# Designing a minibinder against ClpS

The target is ClpS from an unclassified Rhizobium, an adapter that delivers substrates to the ATP-dependent Clp protease. The site spans helical surfaces and their neighbouring loops, and the binder is a 91-residue miniprotein.

Target sequence: MSDNNTIITPKTVVKPKVEKPRLYKVMLFNDDYTPREFVLAVLNAVFKTGESAGYRIMMTAHKLGKSVVAVYTRDVAETKVKEAMDWSKQAGFPLMFTAEPEE

Starting binder: MSEERKRLAEKARKKVEEAFENGASPEELFKLFKKELREVIKNEEEFEKILKRVEKVYEFYKKSYSKAPLEIFLAAMKSHFRYISGDAEKF

A model of the two together, with the target as the first chain:
């Protein structure tokens, strides 16, 4: 915790509000080494895209350099990114994903 | 790359895929991969390099807590044969 500023929040109400979870985009980045069928397998197995959507996601990254794979809460997004990248590392491929705040 | 090596790599990839579709266990798939890879790659250093990468995926599959499907292990085996055959479609 770092309170870098002098902002003081007054204590008025103890009842917590239900906050909307901060959402994170999982991004896939193109590379020119990883075989497409490996990319599709990771998308399907880790992110549950299905064949059709996985192919679209992959081709968007191919054409534009990156693509949105899915949106999750932070912890889920970070966990799935780590899973996907760990599989890629073991197989010897440079496949890259990130988890970025949607807003 | 010789046409014979390309043909052998394609056959090996299809054998692994077929074994998966016929219900081969992960252990059986890895044994088949190793056997087929030996037939395609004669150079010992090249063989060991590829085998080690796929073996790491197999070991990671066995330790996975995410229940990632066998699909990724299969894709790793097939992808390395596609590289050998020169028909890997790159991302």
């Amino acid at each position: 915790m770092s309170d870098n500023n002098t902002i003081i929040t007054p204590k008025t109400v103890v009842k917590p509000k239900v906050e909307k979870p901060r959402l994170y985009k999982v991004m896939l980045f193109n590379d020119d080494y990883t075989p497409r069928e490996f990319v599709l397998a990771v998308l399907n197995a880790v992110f549950k895209t299905g064949e059709s959507a996985g192919y679209r996601i992959m081709m968007t990254a191919h054409k534009l350099g990156k693509s949105v794979v899915a949106v999750y809460t932070r912890d889920v997004a970070e966990t799935k990114v780590k899973e996907a990248m760990d599989w890629s590392k073991q197989a010897g491929f440079p496949l890259m994903f990130t988890a970025e705040p949607e807003e | 790359m010789s046409e014979e090596r390309k043909r052998l790599a394609e056959k090996a990839r299809k054998k692994v895929e077929e074994a998966f579709e016929n219900g081969a266990s992960p252990e059986e798939l890895f044994k088949l991969f190793k056997k087929e890879l030996r037939e395609v790659i004669k150079n010992e250093e090249e063989f060991e390099k590829i085998l080690k990468r796929v073996e790491k995926v197999y070991e990671f599959y066995k330790k996975s807590y995410s229940k990632a499907p066998l699909e990724i292990f299969l894709a790793a085996m097939k992808s390395h044969f596609r590289y050998i055959s020169g028909d890997a479609e790159k991302f």

The starting design lays its third and fourth helices across target Phe38 and Trp87, while its C-terminal tail runs along the target loop around Thr34. All structures and binding effects here are inferred by computation, not observed. Swaps are in the binder, and each variant is made from, and compared with, the best design so far.

## 1. Ser64Ile/Ala76Gly

This variant is expected to be a much weaker binder. Originally, Ser64 only grazes target Trp87 and Ala76 rests against target Phe38, but the variant has no reliable pose. Glycine removes a packing methyl group and tends to destabilize helices, a plausible cause, though Ile64 could also contribute.

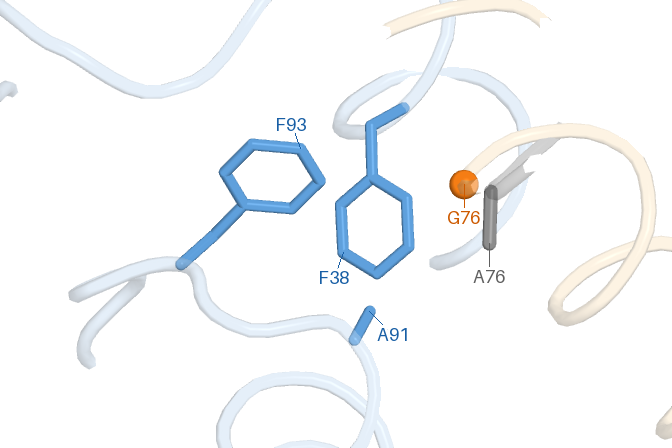
Ala76Gly near target Phe38, Ala91 and Phe93, with the old side chain gray, the new one orange and target residues blue. Each close-up shows one of several predicted models, with close polar atoms joined by dashes; some don't hold up in repeat predictions, and the text doesn't count them.

## 2. Arg53Glu/Lys56Asn

Predicted binding is essentially unchanged. In the third helix, Glu53 keeps arginine's contact with target Gly92 and adds Ala91, while Asn56 touches target Gln90 as lysine does. Neither positive charge appears essential. The starting design stays.

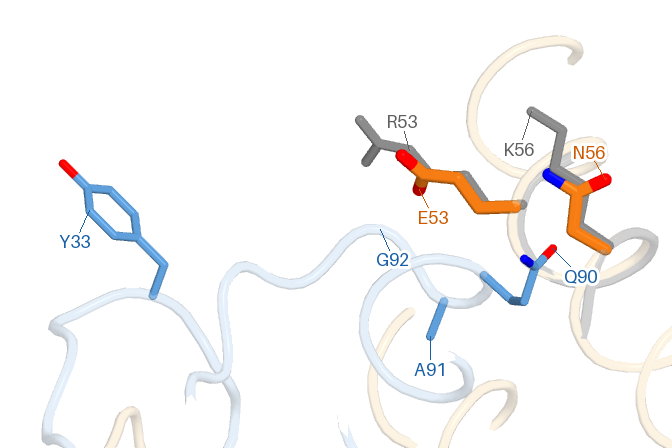
Arg53Glu/Lys56Asn beside target Gln90, Ala91 and Gly92.

## 3. Lys90Trp

Lys90Trp underperforms in silico. In the tail, Lys90 lies against target Asp32, and its backbone hydrogen-bonds to target Arg36. Tryptophan may be too bulky here, but with no dependable placement for the variant, the cause is uncertain.

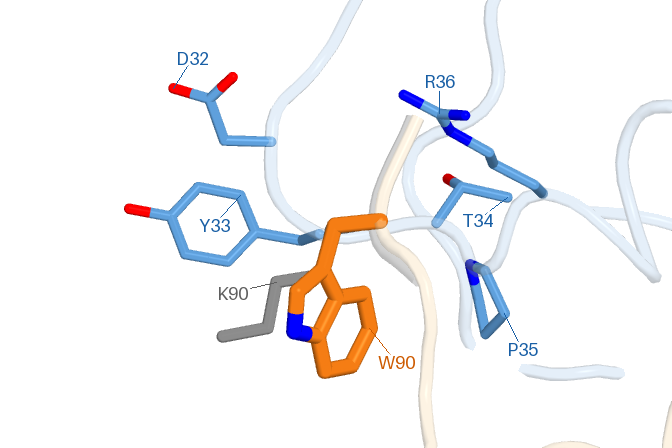
Lys90Trp beside the target stretch from Asp32 to Arg36.

## 4. Ser66Arg

The computed result is a tie. Ser66, in the loop between the third and fourth helices, just brushes target Glu83. Arginine could in principle pair with that acid, but makes no lasting target contact.

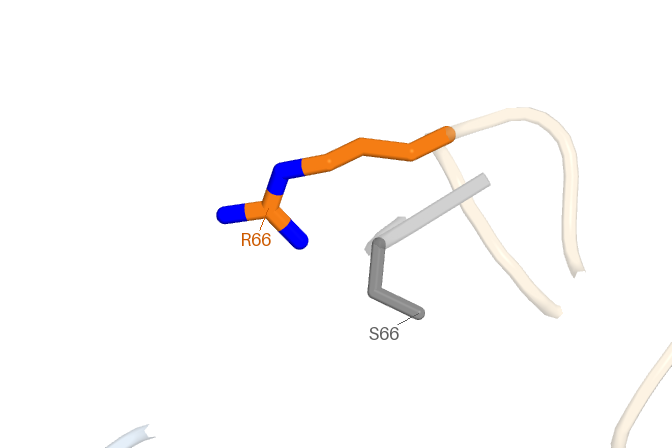
Ser66Arg, with the old binder laid onto the new pose and no target residue close enough to draw.

## 5. Ser66Thr

Ser66Thr performs about the same in silico. Threonine turns serine's marginal contact into a hydrogen bond with target Glu83. An exposed bond competes with water, which may explain the lack of benefit. Ser66 stays.

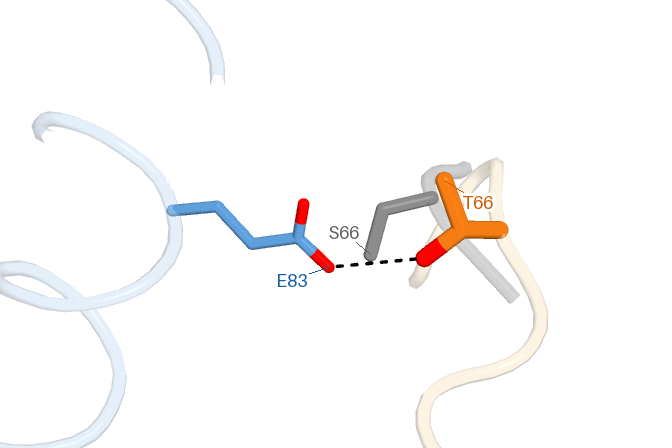
Ser66Thr next to target Glu83.

## 6. Glu71Ser/Lys90Tyr

A weaker binder is expected from this pair. Beforehand, Glu71 in the fourth helix touches target Ala41 and hydrogen-bonds to target Asn44, while Lys90 meets target Asp32. The variant cannot be placed with confidence, and neither swap can be singled out.

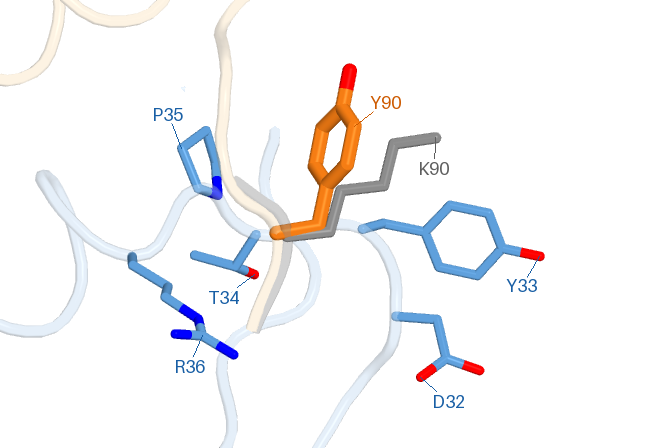
Lys90Tyr alongside target Asp32, Tyr33 and Arg36.

## 7. Tyr83Phe

This swap underperforms in silico. Tyr83, late in the fourth helix, sits against target Tyr33, Pro35 and Phe93 and hydrogen-bonds to the Tyr33 backbone. Phenylalanine keeps a rigid ring without the hydroxyl that may help seat it, although the variant's pose is too uncertain to confirm this.

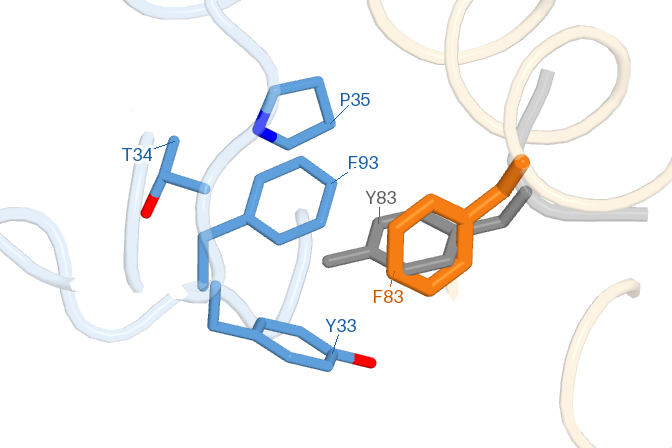
Tyr83Phe near target Tyr33, Pro35 and Phe93.

## 8. Ile72Gln/Ser79Thr

The pair is expected to be a far weaker binder. In the fourth helix, Ile72 nestles among target Phe38, Ala41, Val42, Ala45 and Trp87, and Ser79 meets target Pro35 and Phe93. No trustworthy pose remains. Burying a polar amide in that greasy patch is probably costly, but threonine's extra methyl could also crowd its neighbours.

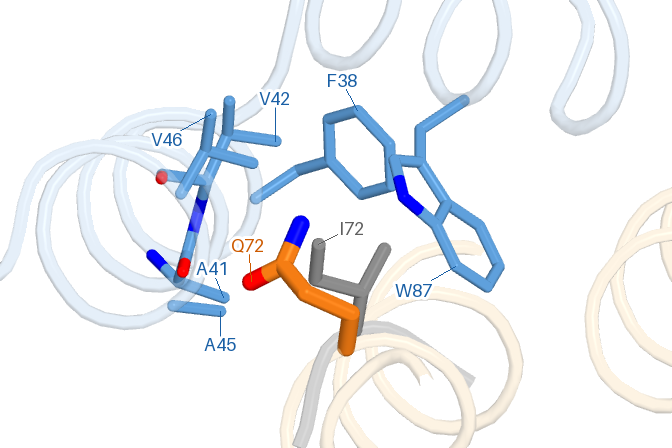
Ile72Gln near target Phe38, Val42 and Trp87, with the variant laid onto the earlier design's pose.

## 9. Ala68Val/Tyr83Trp

In silico, this variant underperforms. Val68 reaches target Glu83 and Trp87, where alanine has no stable contact. Binder Trp83 keeps target Tyr33 and Pro35 but loses Phe93 and the hydrogen bond. Binder Glu71 and Ala76 also come off target Ala41 and Phe38, respectively, suggesting that added bulk shifts the helix.

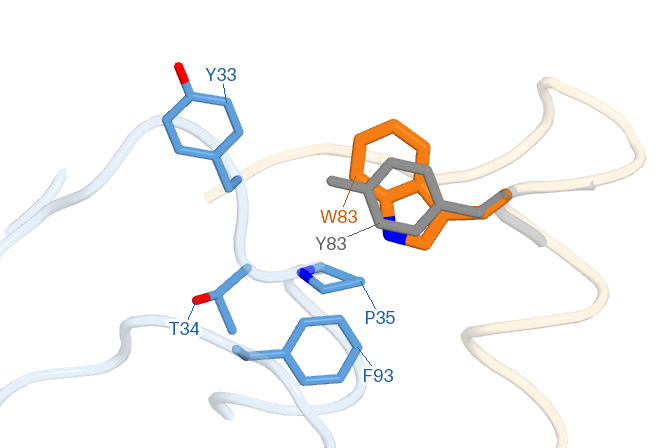
Tyr83Trp near target Tyr33, Pro35 and Phe93.

## 10. Tyr83Met

Tyr83Met is expected to be a stronger binder and becomes the best design so far. Methionine keeps target Pro35 and Phe93 while giving up target Tyr33, hydrogen bond included, so that bond is dispensable. A flexible hydrophobic chain may fit here better than any of the rings tried. The gain comes despite binder Glu17 approaching the like-charged target Glu37.

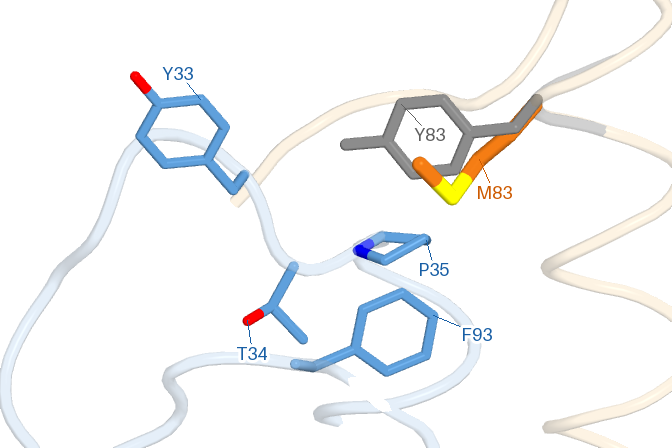
Tyr83Met near target Pro35 and Phe93.

## 11. Lys90Tyr/Phe91Leu

The double swap outperforms in silico, and both changes carry forward. Where Lys90 now leans on target Tyr33, Tyr90 covers target Asp32 through Pro35, keeping the backbone bond to Arg36. Leu91 retains target Asn30 and Val39, gains Asp31 and gives up deeper contacts including Leu28, Phe29 and Leu95. Its backbone bonds to target Thr34 and His62 survive.

Elsewhere, binder Glu17 moves away from target Glu37, while binder Ser79 loses target Phe93 and binder His80 loses its bond to target Ala91. Tyr90 also appears in variant 6, so its value may depend on the accompanying changes.

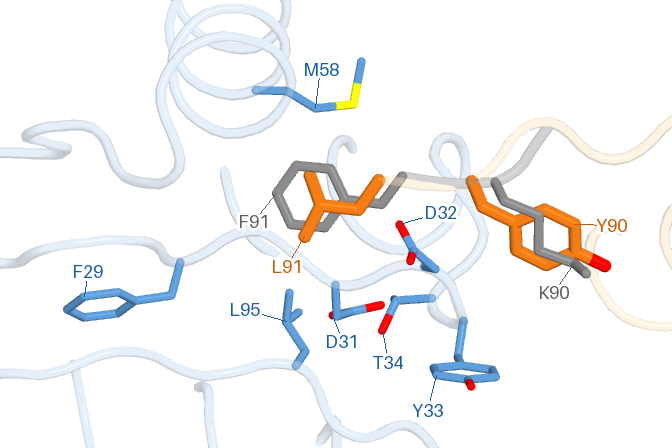
Lys90Tyr/Phe91Leu with target Phe29, Asp31, Tyr33 and Met58.

## 12. Ser66Val/Lys78Pro

This one underperforms badly in silico. Position 66 has no persistent contact before or after. Pro78 still touches target Glu37 but loses lysine's salt bridge, binder Ala76 leaves target Phe38, and binder Glu17 nears Glu37 again. Proline is the likelier culprit, since it also disrupts helical hydrogen bonding.

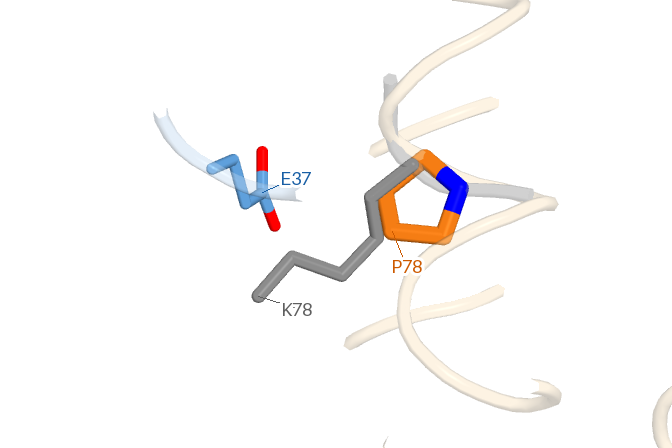
Lys78Pro next to target Glu37.

## 13. Lys56Gln

No real change in binding is expected. Glutamine sits more fully against target Gln90, which lysine by now only skims. As in variant 2, this position seems tolerant, and Lys56 stays.

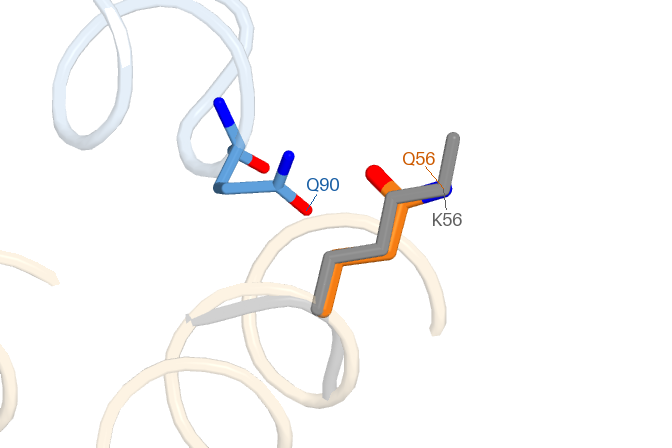
Lys56Gln beside target Gln90.

## 14. Tyr90His

Histidine is expected to make a weaker binder. It keeps target Asp32, Tyr33 and the backbone bond to Arg36, but loses Thr34 and Pro35. The smaller, more polar ring seems to cover too little of this loop, so Tyr90 is retained.

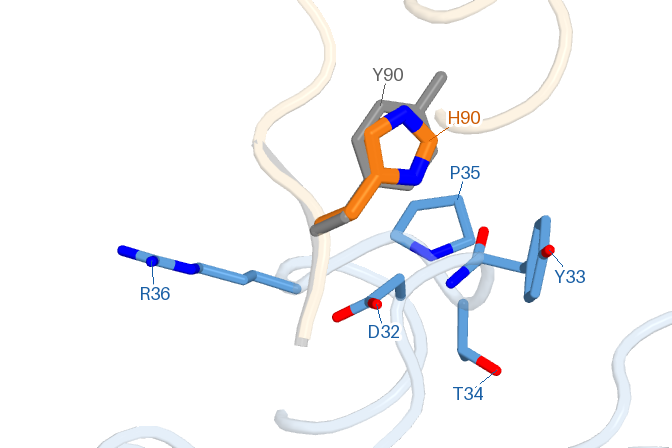
Tyr90His along target Asp32 to Arg36.

## 15. Phe60Ile

Phe60Ile outperforms in silico and is kept. In the third helix, isoleucine holds target Trp87 and Gln90 but drops phenylalanine's contact with Asp86. Binder Arg53 reaches target Ala91, and binder His80 regains its bond to that residue's backbone. The smaller side chain may let the helices settle better, although binder Ile72 loses target Ala41 and binder Glu17 approaches target Glu37.

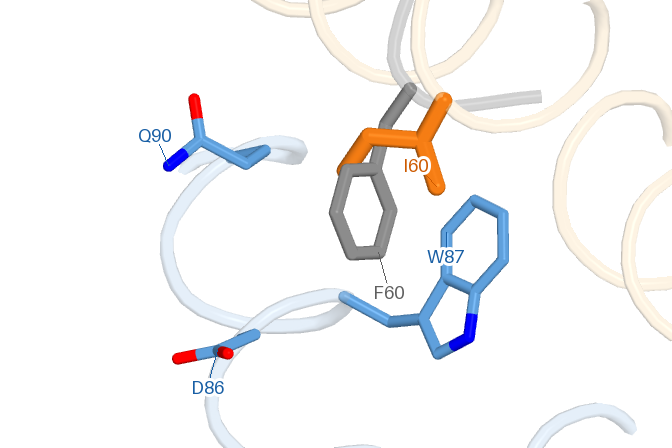
Phe60Ile near target Asp86, Trp87 and Gln90.

## 16. Pro69Asn/Lys78Arg

A stronger binder is expected, and both swaps are kept. Asn69 meets target Trp87, whereas Pro69 by now has no consistent contact. Arg78 preserves the salt bridge to target Glu37, though not lysine's packing. Binder Ser79 gains hydrogen bonds to Glu37, binder Glu17 withdraws from it, and binder Ile72 recovers target Ala41. These gains may outweigh binder Glu71 losing target Ala41 and its bond to Asn44, but neither swap can be credited alone.

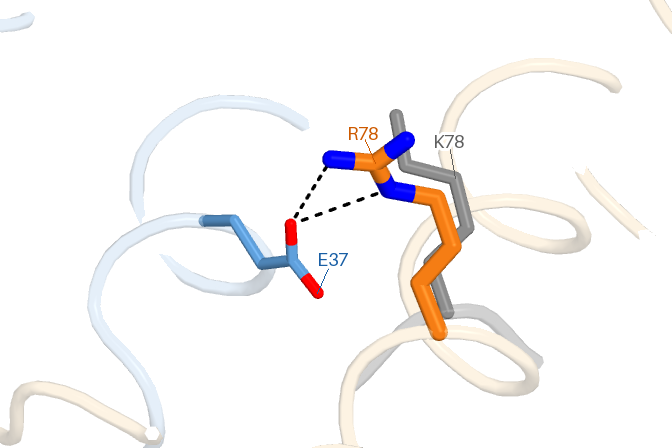
Lys78Arg next to target Glu37.

## The final design and what ClpS favors

Variant 16 is the best overall, combining Phe60Ile/Pro69Asn/Lys78Arg/Tyr83Met/Lys90Tyr/Phe91Leu. It is expected to be a much stronger binder than the start, and its modelled interface is confident.

Final binder: MSEERKRLAEKARKKVEEAFENGASPEELFKLFKKELREVIKNEEEFEKILKRVEKVYEIYKKSYSKANLEIFLAAMRSHFRMISGDAEYL

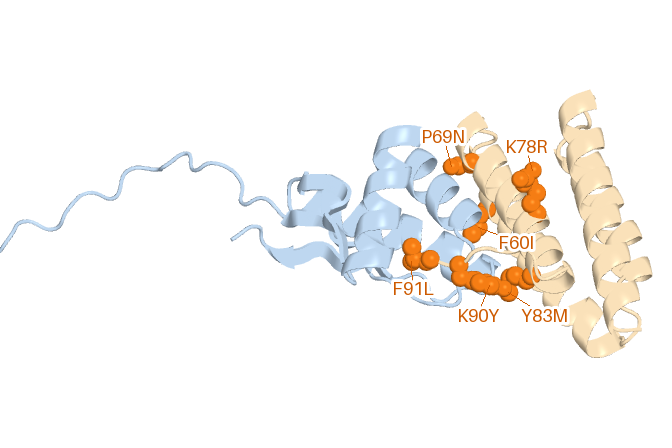
The final complex, with the target pale blue, the binder pale orange and side chains that differ from the start as orange spheres.

The predictions favor a compact hydrophobic centre: binder Val57, Ile60 and Ile72 around target Trp87, with binder Ile72, Ala75 and Ala76 covering target Phe38. Binder position 83 does best with flexible methionine against target Pro35 and Phe93. Target Glu37 is served by positive charges at binder positions 78 and 82 and hydrogen bonds from binder Ser79.

In the tail, the predictions favor binder Tyr90 paired with Leu91, with backbone bonds to target Thr34, Arg36 and His62. Binder positions 53, 56 and 66 look tolerant of polar swaps. Avoid phenylalanine at binder position 83 and tryptophan or histidine at 90. Glycine at 76, proline at 78, glutamine at 72 and tryptophan at 83 also look risky, though each is tested only alongside another swap.